Fitting a nanobody to a Gemmobacter monooxygenase

A protein surface that mixes greasy side chains with acids and bases poses an awkward chemical problem. A binder gains by covering the nonpolar patches, but it pays for every neighbouring charge that it strips of water without offering a partner. The target here, an antibiotic biosynthesis monooxygenase from Gemmobacter, presented such a mixture along its helices and loops. Nothing was measured: all the structures and binding outcomes were computed predictions.

The target sequence: MLAKIYNLRFQNLNDARHAATYISEGMGGLVGELNISGLTVLLRKEGVVQAIARFDTQEDFVRVQNKRPDVISLLQKRFPCMIEDIAAVTVYSYEREAVSTV

The starting nanobody: QVQLQESGGGLVQPGGSLRLSCAASGLISRFNVASWYRQAPGKERELVATTYTRSGITQYADSVKGRFTISRDNAKNTVSLQMNSLKPEDTAVYYCNLVRLRSDGGDEYWGQGTQVTVSS

Modelled complex:
Amino acid sequence: MLAKIYNLRFQNLNDARHAATYISEGMGGLVGELNISGLTVLLRKEGVVQAIARFDTQEDFVRVQNKRPDVISLLQKRFPCMIEDIAAVTVYSYEREAVSTV
Amino acid sequence: QVQLQESGGGLVQPGGSLRLSCAASGLISRFNVASWYRQAPGKERELVATTYTRSGITQYADSVKGRFTISRDNAKNTVSLQMNSLKPEDTAVYYCNLVRLRSDGGDEYWGQGTQVTVSS
Repeated sequence: MLAKIYNLRFQNLNDARHAATYISEGMGGLVGELNISGLTVLLRKEGVVQAIARFDTQEDFVRVQNKRPDVISLLQKRFPCMIEDIAAVTVYSYEREAVSTV
Repeated sequence: QVQLQESGGGLVQPGGSLRLSCAASGLISRFNVASWYRQAPGKERELVATTYTRSGITQYADSVKGRFTISRDNAKNTVSLQMNSLKPEDTAVYYCNLVRLRSDGGDEYWGQGTQVTVSS
């Protein structure tokens, strides 16, 4: 099981806050198309956003490794930031199953 | 290829209101993100307001929060910015921005801009 991590460092927290929503909406809308099995978007006080996308197969992972998704590339045009693309192996993941809202 | 055209700009007194509208040649429902930007003379273009199609979430620059409202009307195929309690510092050219996000081939479109001037 593989993960792609995007570390995005913005000029300030306000940009990071807006960018976190942009990534959440953009990547969240693409989870089916990209076959993402888990997505976490984190906002840090230092003006950093971390987007962590998990994949069940090598094939799906390689697809995003070969080309950065446009949601990430277009984000740099909206908010100046430095981006680090990190490949990782998911060693452990726990997520409480969402309770049905009745 | 999508063409965007803003309207509704003009001259208004401080404290006044304007409603900007953005018309698109293609369906706005196909775009994930709609935004208004503004650029005053000698300044960098800044993000004013954003709305997200899927969730309906809206976000605003701190300088306009509580005074401006972004909205989208799929039936009229328009994105609007209601600007209330206008201040001289709101004077700028306002641009409509639409973004379509896909895994490959995402697109970004800009309008030509509409002038808003807040002055006595």

Residues are numbered sequentially along each chain, not by an antibody scheme. In each trial, a script made substitutions in the template, meaning the best design so far. They fell in CDR2 and CDR3, two of the nanobody's binding loops.

Trial 1 combined I57W in CDR2 with N97D in CDR3, and relative to the starting template the pair was predicted to strongly disfavor complex formation. Tryptophan lay against target T21, as isoleucine had, while aspartate turned a hydrogen bond to target R78 into a salt bridge. Elsewhere, binder R54 lost its salt bridge to target E25. The bulky ring or the cost of burying a new charge may have been responsible, but the two were not separated.

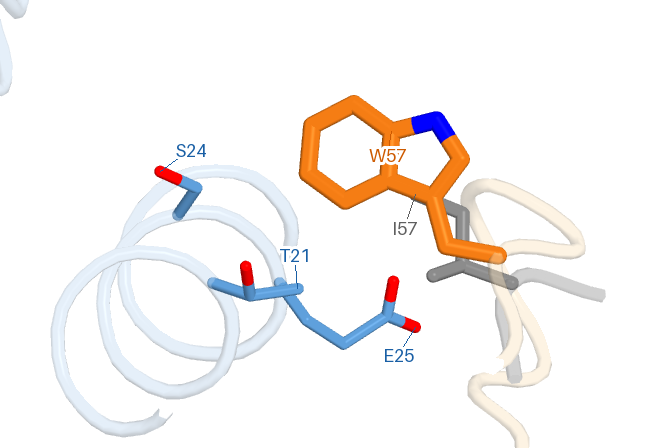
I57W beside target T21, S24 and E25, with the old side chain in gray, the new one in orange and target residues in blue. Only one of the repeated predictions is pictured each time, with dashes for its possible hydrogen bonds; only those that persist from model to model count as bonds in the text.

Trial 2 made L101F and R102S in CDR3, and the prediction classed the pair as affinity-enhancing. Leucine had touched target Y22 and V71; phenylalanine kept both and reached G26 and L74 as well. Position 102 only grazed the target with either side chain. The broader ring probably filled the nonpolar patch better, and the gain came even though binder D104 lost its salt bridge to target K67. Both substitutions entered the template.

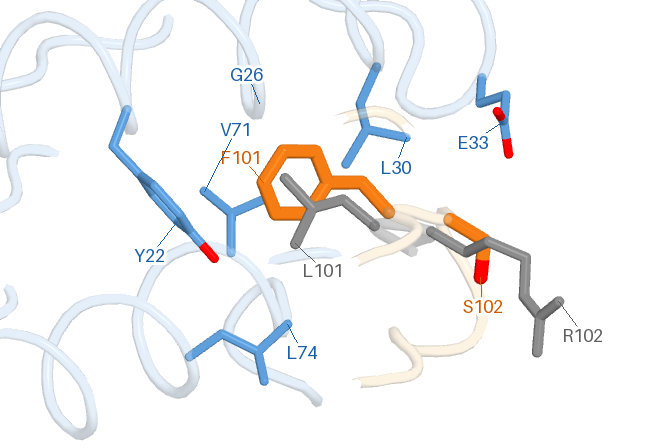
L101F and R102S with target Y22, G26, L30, E33, V71 and L74.

In trial 3, Q59H and S103M rendered the modelled binder less potent at binding the target. Histidine stayed against target H18 and T21 but lacked glutamine's hydrogen bond to T21. Methionine gave up serine's hydrogen bonds to target E33 and lay against L34, K67 and P69. Lost polar contacts at either position could explain the decline, and the template stayed as it was.

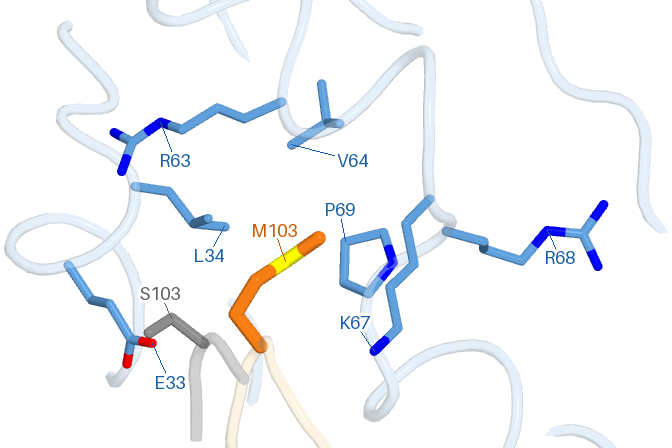
S103M among target residues including E33, L34, K67 and P69.

Trial 4 introduced S103A and G105T, which in the model seemed to favor complex formation. Alanine lost the side-chain hydrogen bond to target E33 but kept the backbone one, along with the packing on target E33 and L34. Threonine, like glycine, only brushed target K67 and D70, and binder N97 lost its hydrogen bond to target R78. These contacts do not explain the gain, although replacing glycine may have steadied the loop. Both substitutions were carried forward.

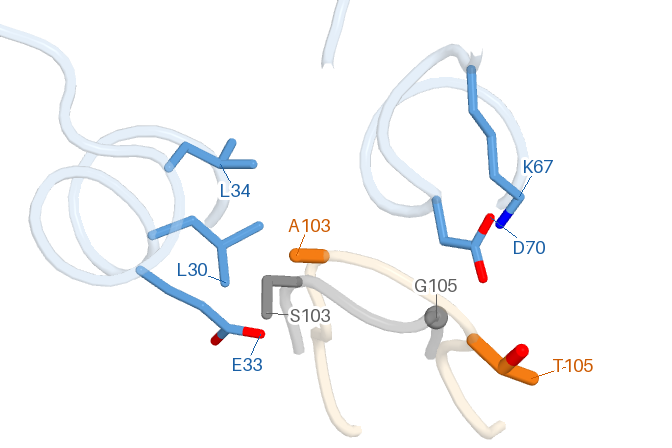
S103A and G105T with target L30, E33, L34, K67 and D70.

Trial 5, S55H in CDR2, was classed as reducing predicted affinity and was dropped. Serine had hydrogen-bonded to target E25. Histidine did so too, adding a backbone hydrogen bond and packing against target S24 and E25. More contact therefore did not mean a better design, perhaps because this turn accommodates a small residue more easily.

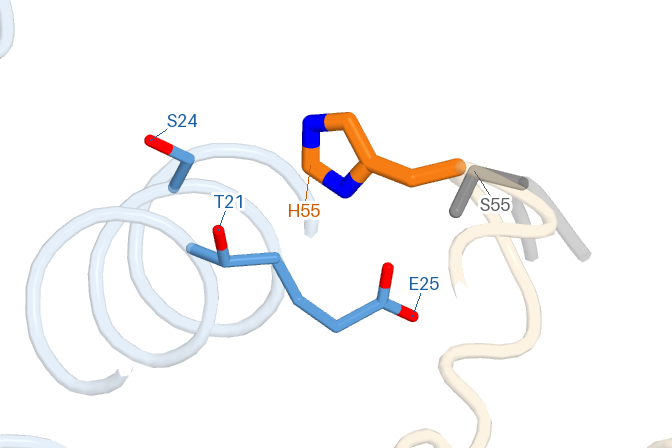
S55H beside target T21, S24 and E25.

In trial 6, the reversion F101L was predicted to make the binder less potent at binding. Leucine still met target G26 and V71 but no longer reached Y22 or L74, and the return of the hydrogen bond from binder N97 to target R78 did not compensate. This single change isolated the value of the phenylalanine, which stayed in the template.

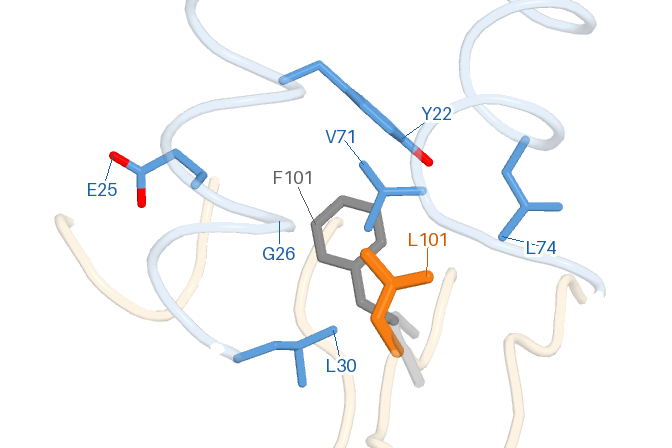
F101L with target Y22, E25, G26, L30, V71 and L74.

Trial 7 tested Y52R in CDR2, which was computed to strongly disfavor complex formation. Tyrosine had rested across target T21, Y22 and E25 and hydrogen-bonded to the backbone of Y22. Arginine might look like a natural partner for the target's glutamate, but it could not be placed reliably, so its contacts are unknown. Losing the flat aromatic surface is a plausible cause, and tyrosine was retained.

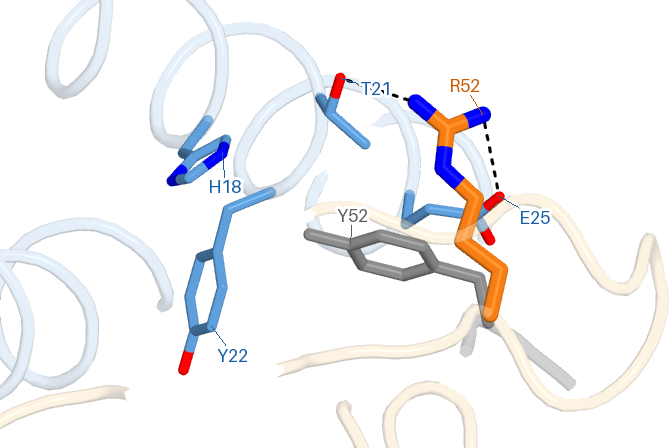
Y52R with target H18, T21, Y22 and E25.

Trial 8, Q59Y, came out as strongly affinity-reducing in the prediction and was discarded. Like glutamine, tyrosine packed against target H18 and T21 and hydrogen-bonded to T21. The contacts leave this large loss unexplained, though neither ring tried at position 59 appeared in an improved design.

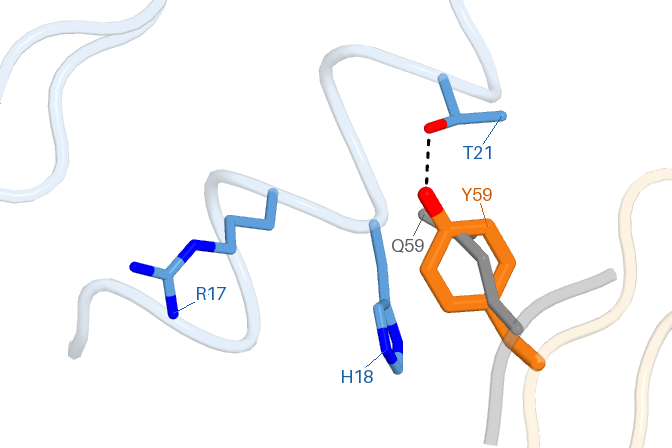
Q59Y beside target R17, H18 and T21.

In trial 9, R100Y in CDR3 left the predicted binding potency about the same. Arginine had no lasting contact with the target, and tyrosine only skimmed target L74, so the position seemed peripheral. A new salt bridge between binder D104 and target R63 brought no evident benefit, and the template kept its arginine.

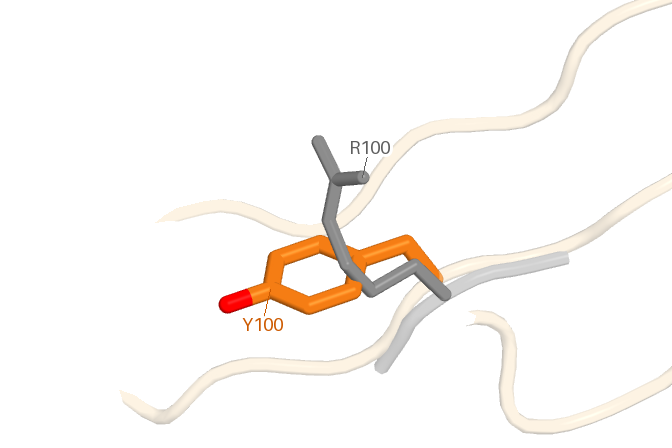
R100Y, with no target residue close enough to be drawn.

Trial 10 made G106D in CDR3, which was predicted to favor complex formation relative to the template. Glycine had offered a backbone hydrogen bond to target D70. Aspartate formed a salt bridge with target K67, hydrogen-bonded to the backbone at P69 and V71, and packed against D70 and L74. Nearby, the backbone of binder S102 bonded to target K67, while binder F101 traded contact with target V71 for E25. A short carboxylate plausibly suits this spot because it can pair with a lysine and accept a backbone hydrogen bond at once. G106D joined the template.

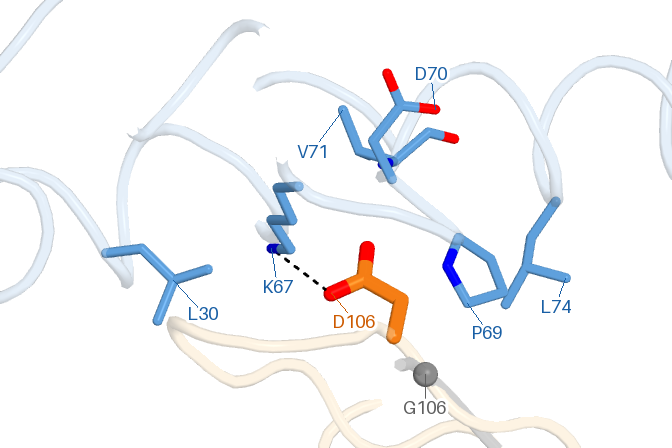
G106D with target L30, K67, P69, D70, V71 and L74.

Trial 11 paired F101M with D106M, and the computed classification was affinity-neutral. Binder M101 kept target Y22 and G26 but lost the ring's contacts with E25 and L30. Binder M106 exchanged aspartate's polar bonds for packing along target P69, D70, V71 and L74. Nonpolar contact may have made up for what was lost, although the separate effects are unknown. Neither methionine was adopted.

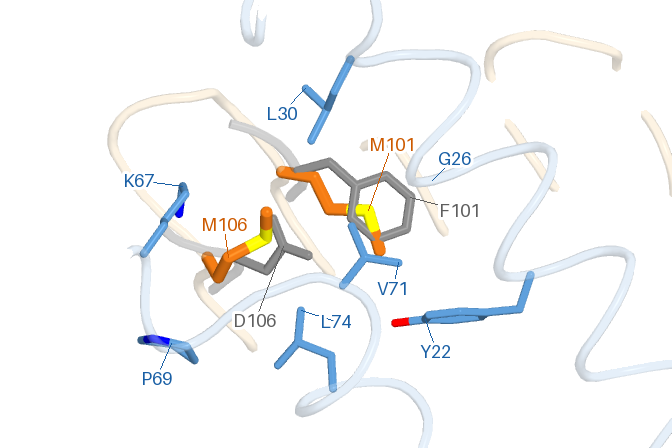
D106M and F101M with target Y22, G26, L30, K67, P69, V71 and L74.

In trial 12, I57L and F101L lowered the expected binding potency and were set aside. Position 57 stayed against target T21, while leucine at 101 kept target Y22 and G26 but lost E25 and L30. Binder T105 also slipped from target R68 and P69, which it touched in the template. The result agreed with trial 6, though I57L may have contributed.

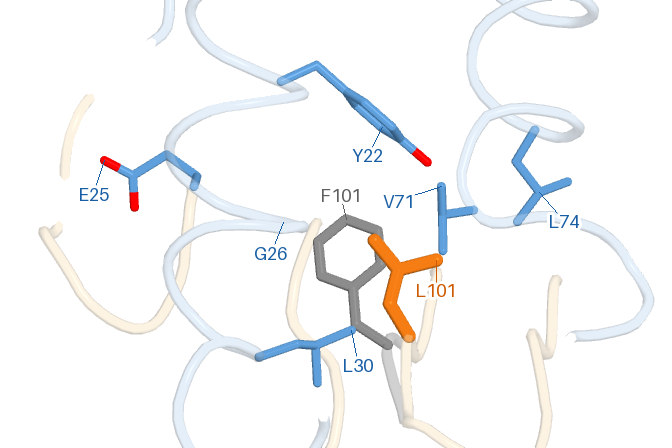
F101L among target Y22, E25, G26, L30, V71 and L74.

Trial 13 combined S55F with D107P, and the model indicated that they strongly disfavored complex formation. Phenylalanine leaned on target S24 and E25, hydrogen-bonding to E25 only through backbone. Proline lost aspartate's faint contact with target L74, and the neighbouring binder D106 came away from L74 too. Bulk at 55, a constrained CDR3 backbone, or both could have done the damage. Neither change was kept.

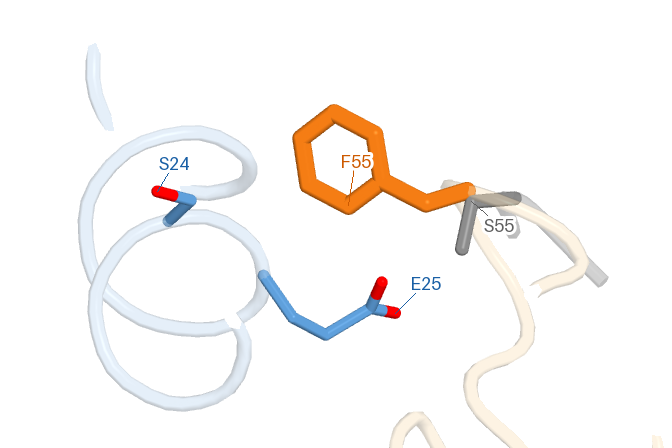
S55F beside target S24 and E25.

Trial 14, R54S with I57T, was classed as affinity-reducing by the model. Position 54 was only loosely in touch with target E25 before and after, whereas threonine largely gave up isoleucine's packing on target T21. That suggests a cost to shrinking the nonpolar side chain, though removing a positive charge near target E25 may also have mattered. The template was unchanged.

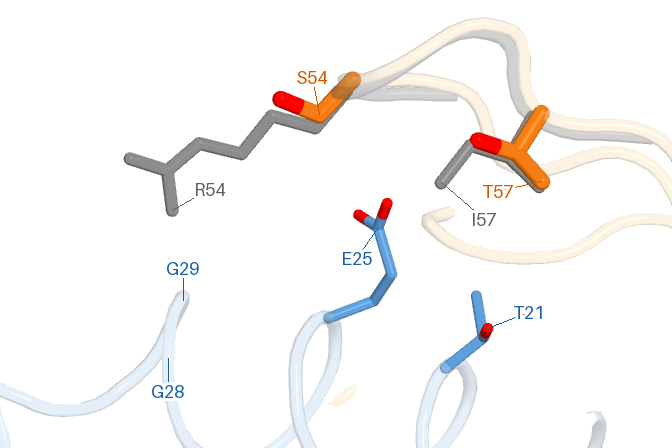
R54S and I57T with target T21, E25, G28 and G29.

In trial 15, D106H rendered the binder far less potent in predicted binding. Of aspartate's contacts, histidine kept only target L74, losing the salt bridge to K67 and the hydrogen bonds to P69 and V71. Binder S102 and T105 also let go of the same target loop. Aspartate, which was retained, apparently helped seat this stretch of CDR3, and histidine offered neither its polar bonds nor methionine's broad packing.

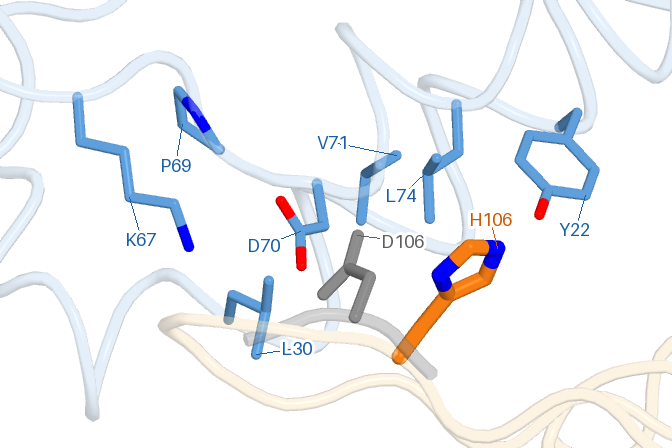
D106H with target residues including K67, P69, D70, V71 and L74.

Trial 16 made S55E and T105W, which were predicted to disfavor complex formation and were not kept. Glutamate packed against target S24 and E25 but put a negative charge beside E25, where serine had offered a neutral hydrogen bond. Tryptophan only glanced off target R68 and P69, against which threonine had nestled. Charge repulsion and a poor fit are both reasonable explanations.

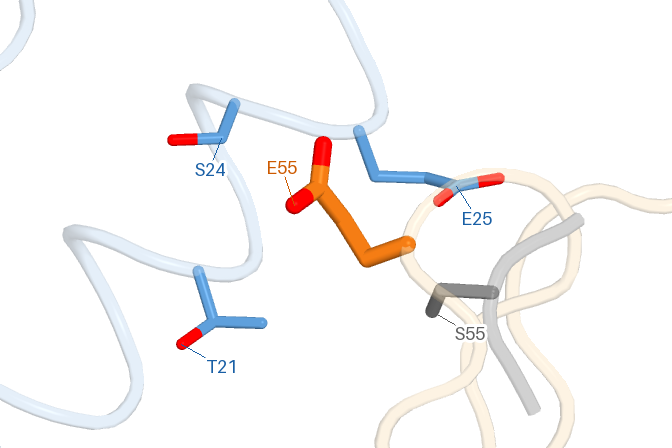
S55E beside target T21, S24 and E25.

The best design was the template produced by trial 10, carrying L101F, R102S, S103A, G105T and G106D, all in CDR3. It was predicted to bind far better than the starting nanobody, and its interface was modelled with confidence.

The final sequence: QVQLQESGGGLVQPGGSLRLSCAASGLISRFNVASWYRQAPGKERELVATTYTRSGITQYADSVKGRFTISRDNAKNTVSLQMNSLKPEDTAVYYCNLVRFSADTDDEYWGQGTQVTVSS

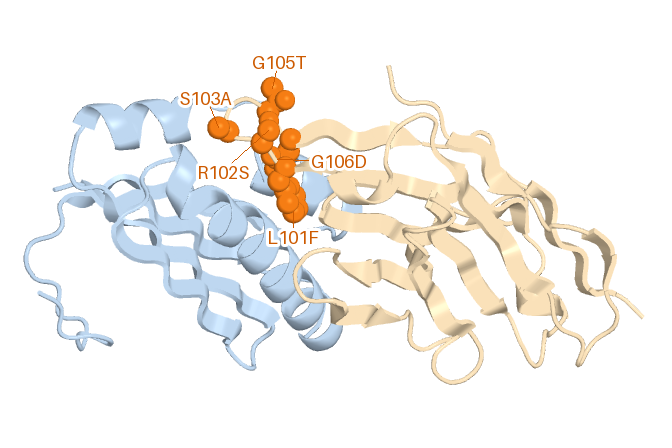
The final complex, with the target in pale blue, the binder in pale orange and the side chains that differ from the start as orange spheres.

For this target, the predictions favor a CDR3 that combines broad nonpolar contact with well-placed charge. Phenylalanine at binder position 101 covered target Y22, E25, G26 and L30 and outperformed leucine. Aspartate at 106 engaged target K67 and the nearby backbone, flanked by binder S102 and T105, although methionines at both 101 and 106 did about as well. Around this core, binder E108 paired with target K77, the neutral polar binder residues S35, T50 and N97 hydrogen-bonded to target R78, and framework L47 met target F79.

In CDR2, the predictions favor the original chemistry along the target helix from H18 to E25: tyrosine at 52, a small hydrogen-bonding serine at 55, isoleucine at 57 and glutamine at 59. They argue against arginine at 52, larger residues at 55, tyrosine at 59 and histidine at 106, and against assuming that an extra contact or salt bridge will improve a design.